The target was Phage integrase, N-terminal, from Pasteurellaceae.

Target sequence: MRDLVYSVSVLCKHNKDGSFGTAAERHKSLKSAMQAISDAGYGIRDVKQLKGKHIRFLVEKWKSDPNLSIGTIKNRMSHLRWLAERIGNPRIVERSNSSYAIKNRKYVDNIPIKLKTSLWSV

Starting antibody Fv, with each chain numbered sequentially: VH: QVQLVQSGAEVKKPGASVKVSCKASGYTFTDYAIHWVRQAPGQGLEWMGWIDPYNGFTNFAQIFQGRVTLTRDTSISTAYMDLNRLKSDDTAVYYCARDLAGKSYDYTFGMDVWGAGTTVTVSS VL: DIQMTQSPSSLSASVGDRVTITCQASQDINDDLNWYQQQPGKAPKLLIYDATKLHTGVPSRFSGSGSGTDFTFTISSLQPEDIGTYYCQQGLPPSTFGGGTKLEIK

The two are predicted to dock like this:
């Protein structure tokens, strides 16, 4: 039976850009991400079926984990962007990490040197 | 009002190339992908490829790989489709169309706004 | 590339009839399937996206169903203005269209 984790593993095996260590770390990161999507009960089985909602799910899961640094989350985002390009749909990942508010709860508390908006009126 | 305005009809000889333009108005050009679709006389629709105007990323149907180039000029909100090494069976109406989803990214590739089409005739 | 098999290639029906058109994908595309109408001499028009969702301004007599590989488009009560060719289109990259169904009014 083929599943989402198998799908990403096949893709990574056929696309070993960069050093051996870089490709291995990307593969490990992406397998873990695809497993998290499957565990959440999304009914997709092929990486070509990924949508923005799956990416947002991953980001919210990672932002809620107190043991993950912002640096780790940004590195995983770069792996997701690499994947999105390889499946021919880079638009499933929003263009900047700030679109996902990756600075988590403290980012929300410190939003926005640039955006003095009604977002904070809540 | 959202609108895609395409360049006029073209007559070409085999071996030549053609460049079709698609000028967008009424929305933020870089927020929506642009698809290119062609239709030979009496035939169905054939998806050629798409471009993200924000960064220039492109993806193509396999049969057009190596013959089609998609570009854009964001300063004038215009997308371009170049098809080279034209053959008589490239005679078709060429459409540009805006992707349904824009920035939402929770979409299938759907095309909600279409240009009126550009007729390209390839004959000896 | 994912192949889309659309049937029938043409059909003729009377005003008031229920019309059904089918598409089959060569692999699982989940709900990434759109339906278009093209009237003679015009650009295509989006009717249904994500297999079942009615696009803004499209009459409710149009509907879509299915997921995975098998999809159905239905017009519940055919009207004279529904003449044209109908296409399915799968939205996974790279995208592909079905062969079309030419609908004529008797």

All structures and effects described here were computed rather than measured, with each outcome resting on a model's assessment of the predicted interface.

## Heavy-chain Y54F

Heavy-chain Y54F, in CDR-H2, left predicted binding essentially unchanged from the starting design. The tyrosine lay against target R95, and phenylalanine did the same. Either ring offers a flat surface to an arginine, so the hydroxyl appeared to contribute little. The starting design was retained.

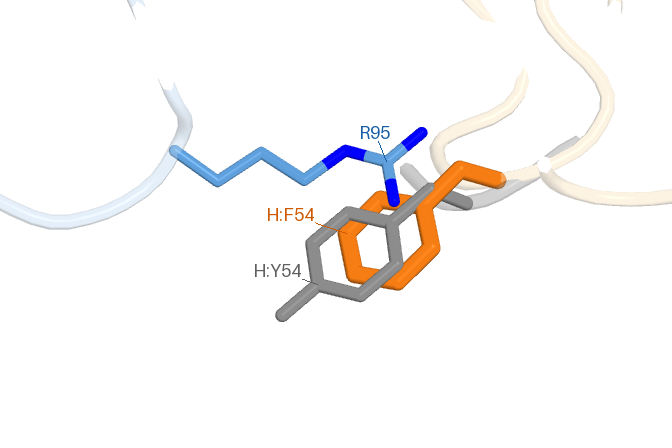
Heavy-chain Y54F beside target R95, with the old side chain in gray, the new one in orange and the target in blue. Here and below, any dashes link polar atoms that lie close in one sampled model; some don't hold up in repeat predictions, and the text doesn't count them.

## Light-chain L92M

Light-chain L92M, in CDR-L3, was predicted to diminish binding. Leucine rested against target Q49, whereas methionine reached target D46 and K48 as well. The wider contact brought no benefit, perhaps because a flexible, nonpolar side chain gains little from lying beside charged residues. Leucine was kept.

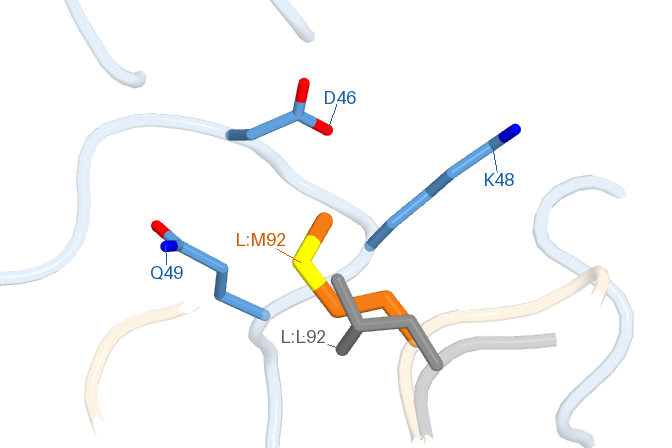
Light-chain L92M with target D46, K48 and Q49.

## Heavy-chain D52I

Predicted binding was greatly reduced by heavy-chain D52I, in CDR-H2. The aspartate had packed against target R91 and formed salt bridges with both R91 and R95. The variant could not be placed reliably on the target, so its contacts were unknown, but removing a negative charge from between these arginines was the likely cause. The mutation was dropped.

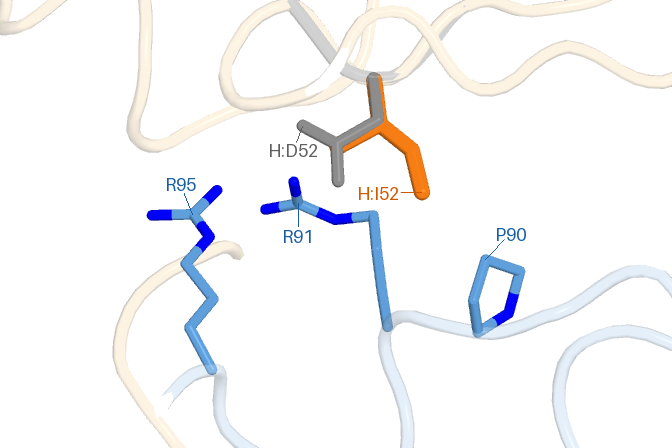
Heavy-chain D52I laid onto the earlier design's pose, with target P90, R91 and R95.

## Light-chain P94Q

Light-chain P94Q, in CDR-L3, was predicted to boost binding. Proline had only grazed target K48, and glutamine made no persistent contact of its own. Next to it, light-chain P93 gave up a backbone hydrogen bond to target K48 and gained packing against K48 and N89. Farther away, heavy-chain D31 lost its salt bridge to target R95, and heavy-chain F57 lost contact with target E85.

Proline restricts the backbone, so replacing it may have let the loop seat its neighbor more favorably. This variant became the best design so far.

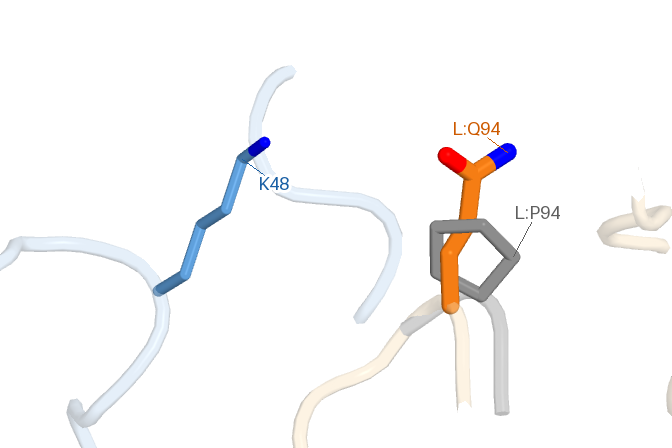
Light-chain P94Q near target K48.

## Light-chain D32E

Light-chain D32E, in CDR-L1, was predicted to destabilize the complex severely relative to the best design so far. Aspartate had formed a salt bridge with target K51, while the glutamate variant yielded no dependable binding geometry. Because the charge was preserved, the result suggested that the position of the carboxylate mattered. Aspartate stayed.

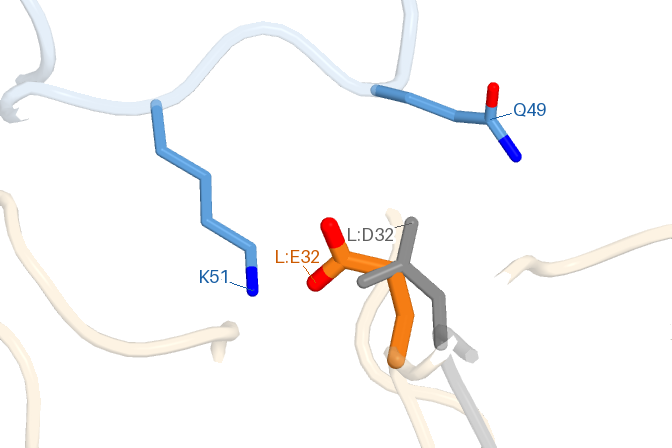
Light-chain D32E with target Q49 and K51.

## Heavy-chain D106E

With heavy-chain D106E, in CDR-H3, predicted binding was sharply reduced. Aspartate had formed a salt bridge with target R56, packed against target K53 and hydrogen-bonded to the K53 backbone. Glutamate preserved the bridge and the packing but lost the hydrogen bond, and heavy-chain W50 lost contact with target R91. The longer side chain probably fitted less well in a site so close to the target's main chain. It was not adopted.

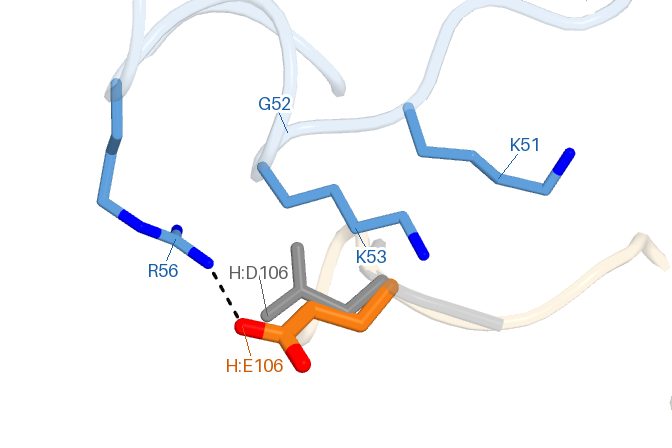
Heavy-chain D106E with target K51, G52, K53 and R56.

## Heavy-chain Y107S

Heavy-chain Y107S, in CDR-H3, was predicted to stabilize the complex. In this background tyrosine made only glancing contact with target K51, as did serine. Elsewhere, heavy-chain N59 gained a hydrogen bond to the backbone of target G88, and light-chain P93 lost contact with target I87.

Removing a bulky ring that did little at the interface may have allowed the surrounding loops to settle, although the local contacts did not establish this. The variant, carrying light-chain P94Q + heavy-chain Y107S, became the best design so far.

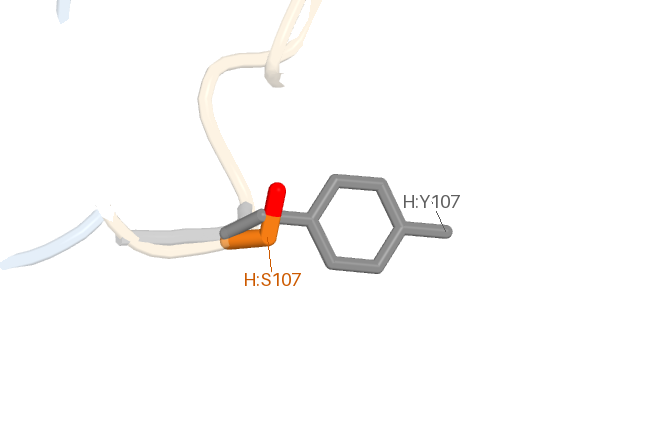
Heavy-chain Y107S, with no target residue near enough to be drawn.

## Light-chain I29Y

Light-chain I29Y, in CDR-L1, was predicted to diminish binding greatly. Both side chains merely brushed target Q49, but contacts shifted around them. Light-chain D28 gained a salt bridge with target R45, light-chain N30 lost its packing against target I44, and heavy-chain W50 exchanged contact with target R91 for G88.

This position often points inward and supports the loop, so the larger ring may have disturbed the loop's shape. Isoleucine was retained.

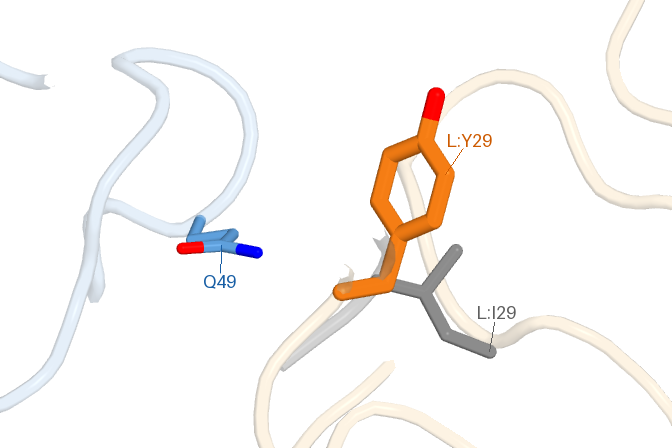
Light-chain I29Y near target Q49.

## Heavy-chain D106E beside S107

Heavy-chain D106E, now made next to serine at position 107, reduced predicted binding, though less drastically than before. This time glutamate reproduced all of aspartate's contacts: the salt bridge with target R56, the packing against target K53 and the hydrogen bond to its backbone.

The contacts therefore did not explain the loss, and a broken hydrogen bond could not account for both glutamate results. Strain or extra flexibility from the added methylene was a plausible common cause. Aspartate was again kept.

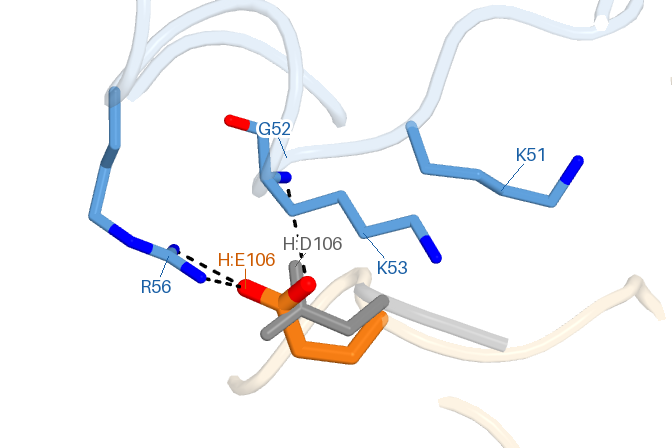
Heavy-chain D106E among target K51, G52, K53 and R56.

## Heavy-chain N59K

Heavy-chain N59K, in CDR-H2, was predicted to destabilize the complex. Asparagine had hydrogen-bonded to the backbone of target G88, whereas lysine only lay against that residue. Heavy-chain D106 also lost its packing against target K53, while light-chain D28 gained a salt bridge with target R45. A short, neutral amide probably suited the exposed backbone better than a long cation, especially on such a basic surface. The mutation was set aside.

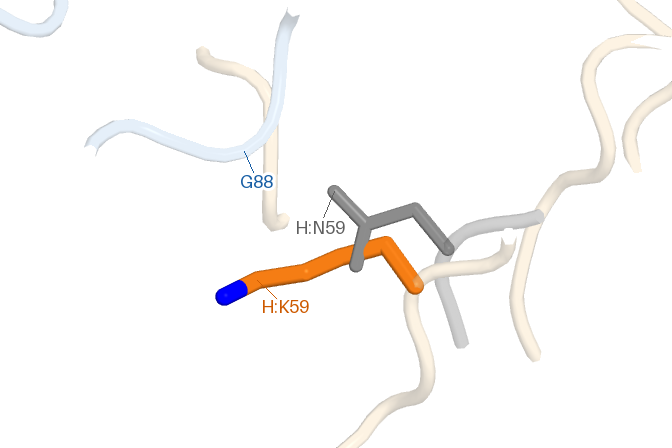
Heavy-chain N59K beside target G88.

## Light-chain D32L

Light-chain D32L greatly reduced predicted binding. Leucine could not replace aspartate's salt bridge with target K51, and the model found no convincing arrangement for the complex. Taken with the glutamate variant, this suggested that the CDR-L1 site needed both a negative charge and a short reach. The best design so far kept its aspartate.

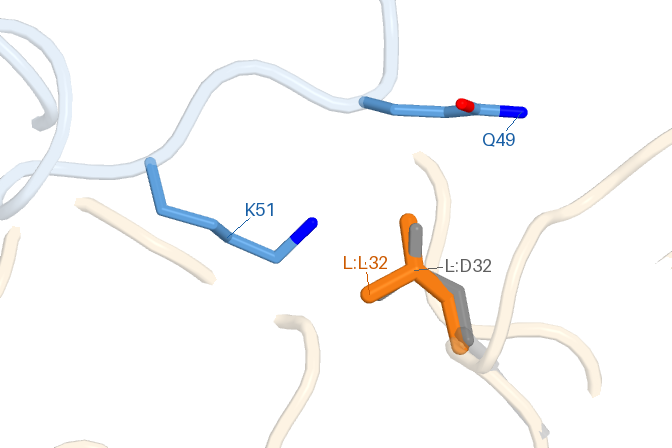
Light-chain D32L laid onto the earlier design's pose, with target Q49 and K51.

## Heavy-chain Y54W

Predicted binding was about the same with heavy-chain Y54W. Tryptophan rested against target R95, just as tyrosine and phenylalanine had. This CDR-H2 position seemed content with any of these aromatic faces, and the larger ring offered no evident advantage. Tyrosine remained.

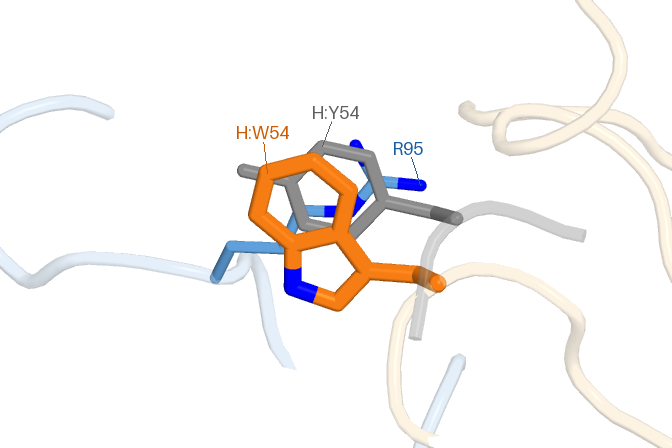
Heavy-chain Y54W beside target R95.

## Light-chain N30T

Light-chain N30T, in CDR-L1, was predicted to diminish binding. Asparagine had packed against target I44, while threonine instead hydrogen-bonded to target Q49. That glutamine also gained hydrogen bonds with light-chain D32 and the backbone of light-chain I29, and lost its bond with the backbone of light-chain D28.

Surface hydrogen bonds largely replace bonds to water, so the new network may not have made up for the contacts it displaced. Asparagine was kept.

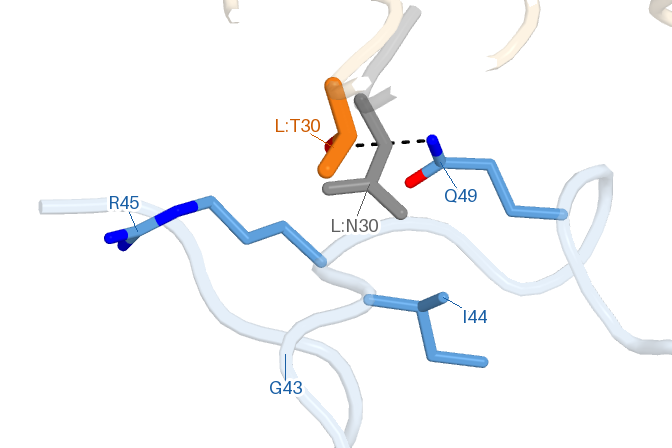
Light-chain N30T with target G43, I44, R45 and Q49.

## Light-chain P93V

Light-chain P93V, in CDR-L3, was predicted to destabilize the complex strongly. Proline had nestled against target K48, G88 and N89. Valine retained G88 and N89 but lost K48, and heavy-chain W50 lost its packing against target R91. The proline ring probably supplied both a close fit and a constrained backbone, which a branched side chain of similar size could not reproduce. The mutation was not carried forward.

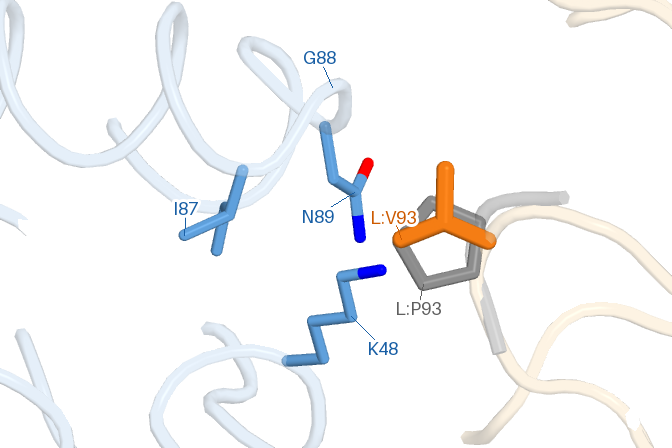
Light-chain P93V with target K48, I87, G88 and N89.

## Heavy-chain S107G

Predicted binding was reduced by heavy-chain S107G. Serine had scarcely reached target K51, whereas the glycine backbone hydrogen-bonded to target N89. Heavy-chain W50 gained contact with target P90 and light-chain P93 with target I87, but light-chain N30 lost contact with target I44.

Glycine may have made CDR-H3 too flexible for the added contacts to pay off. Serine, which was retained, appeared to avoid both the bulk of tyrosine and the looseness of glycine.

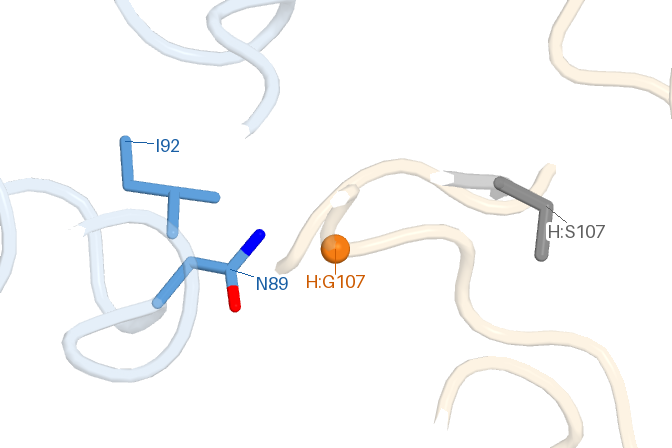
Heavy-chain S107G, with the old binder laid onto the new pose beside target N89 and I92.

## Heavy-chain F57Y

Heavy-chain F57Y, in CDR-H2, left predicted binding effectively unchanged. Both rings lay against target G88 and P90, and tyrosine also packed against target E85 and hydrogen-bonded to its backbone. The new bond may only have repaid the cost of removing water from the hydroxyl. Phenylalanine stayed.

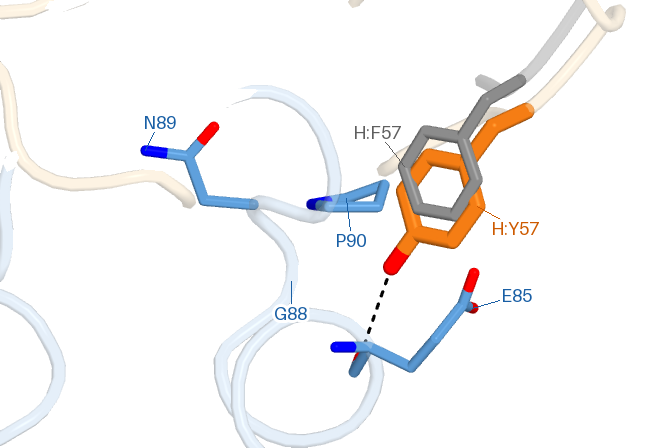
Heavy-chain F57Y with target E85, G88, N89 and P90.

## The resulting design

The best design overall carried light-chain P94Q + heavy-chain Y107S. Its predicted binding was greatly improved over the start, and its interface was modelled with moderate confidence.

Final sequence: VH: QVQLVQSGAEVKKPGASVKVSCKASGYTFTDYAIHWVRQAPGQGLEWMGWIDPYNGFTNFAQIFQGRVTLTRDTSISTAYMDLNRLKSDDTAVYYCARDLAGKSYDSTFGMDVWGAGTTVTVSS VL: DIQMTQSPSSLSASVGDRVTITCQASQDINDDLNWYQQQPGKAPKLLIYDATKLHTGVPSRFSGSGSGTDFTFTISSLQPEDIGTYYCQQGLPQSTFGGGTKLEIK

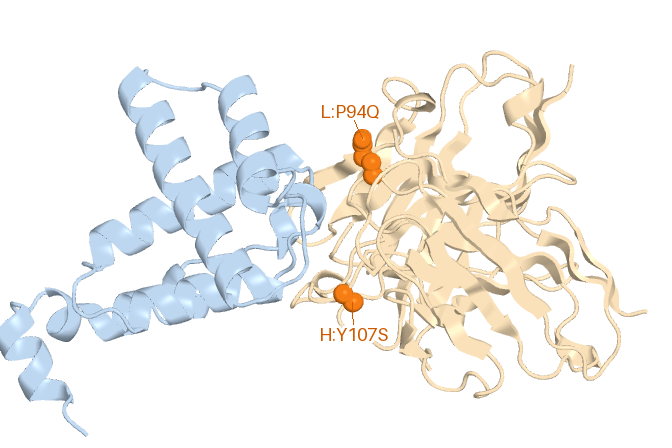
The whole final complex, with the target in pale blue, the binder in pale orange and the side chains that differ from the start as orange spheres.

## What the target wanted

The predictions favored short acidic side chains facing the target's basic residues: heavy-chain D52 at target R91, heavy-chain D106 at target R56 and the K53 backbone, and light-chain D32 at target K51. Wherever they were tried at these positions, hydrophobic residues and even glutamate reduced predicted binding.

Around these charges, the predictions favored keeping rings against the target. Heavy-chain position 54 accepted phenylalanine, tyrosine or tryptophan at target R95, and heavy-chain position 57 accepted phenylalanine or tyrosine at target G88 and P90. Light-chain P93, against target K48, G88 and N89, was strongly preferred to valine. Heavy-chain W50 was never mutated, but the loss of its contact with target R91 repeatedly accompanied large predicted declines. Among the other contacts, the models preferred heavy-chain N59 at the target G88 backbone, light-chain N30 at target I44 and light-chain L92 at target Q49.

The predicted gains came from loop positions that hardly met the target, with glutamine favored at light-chain 94 and serine at heavy-chain 107. Added contacts alone were a poor guide. The predictions argued for keeping the interface aspartates and light-chain P93 while adjusting their neighbors, and for avoiding a bulky ring at light-chain 29, lysine at heavy-chain 59 and glycine at heavy-chain 107.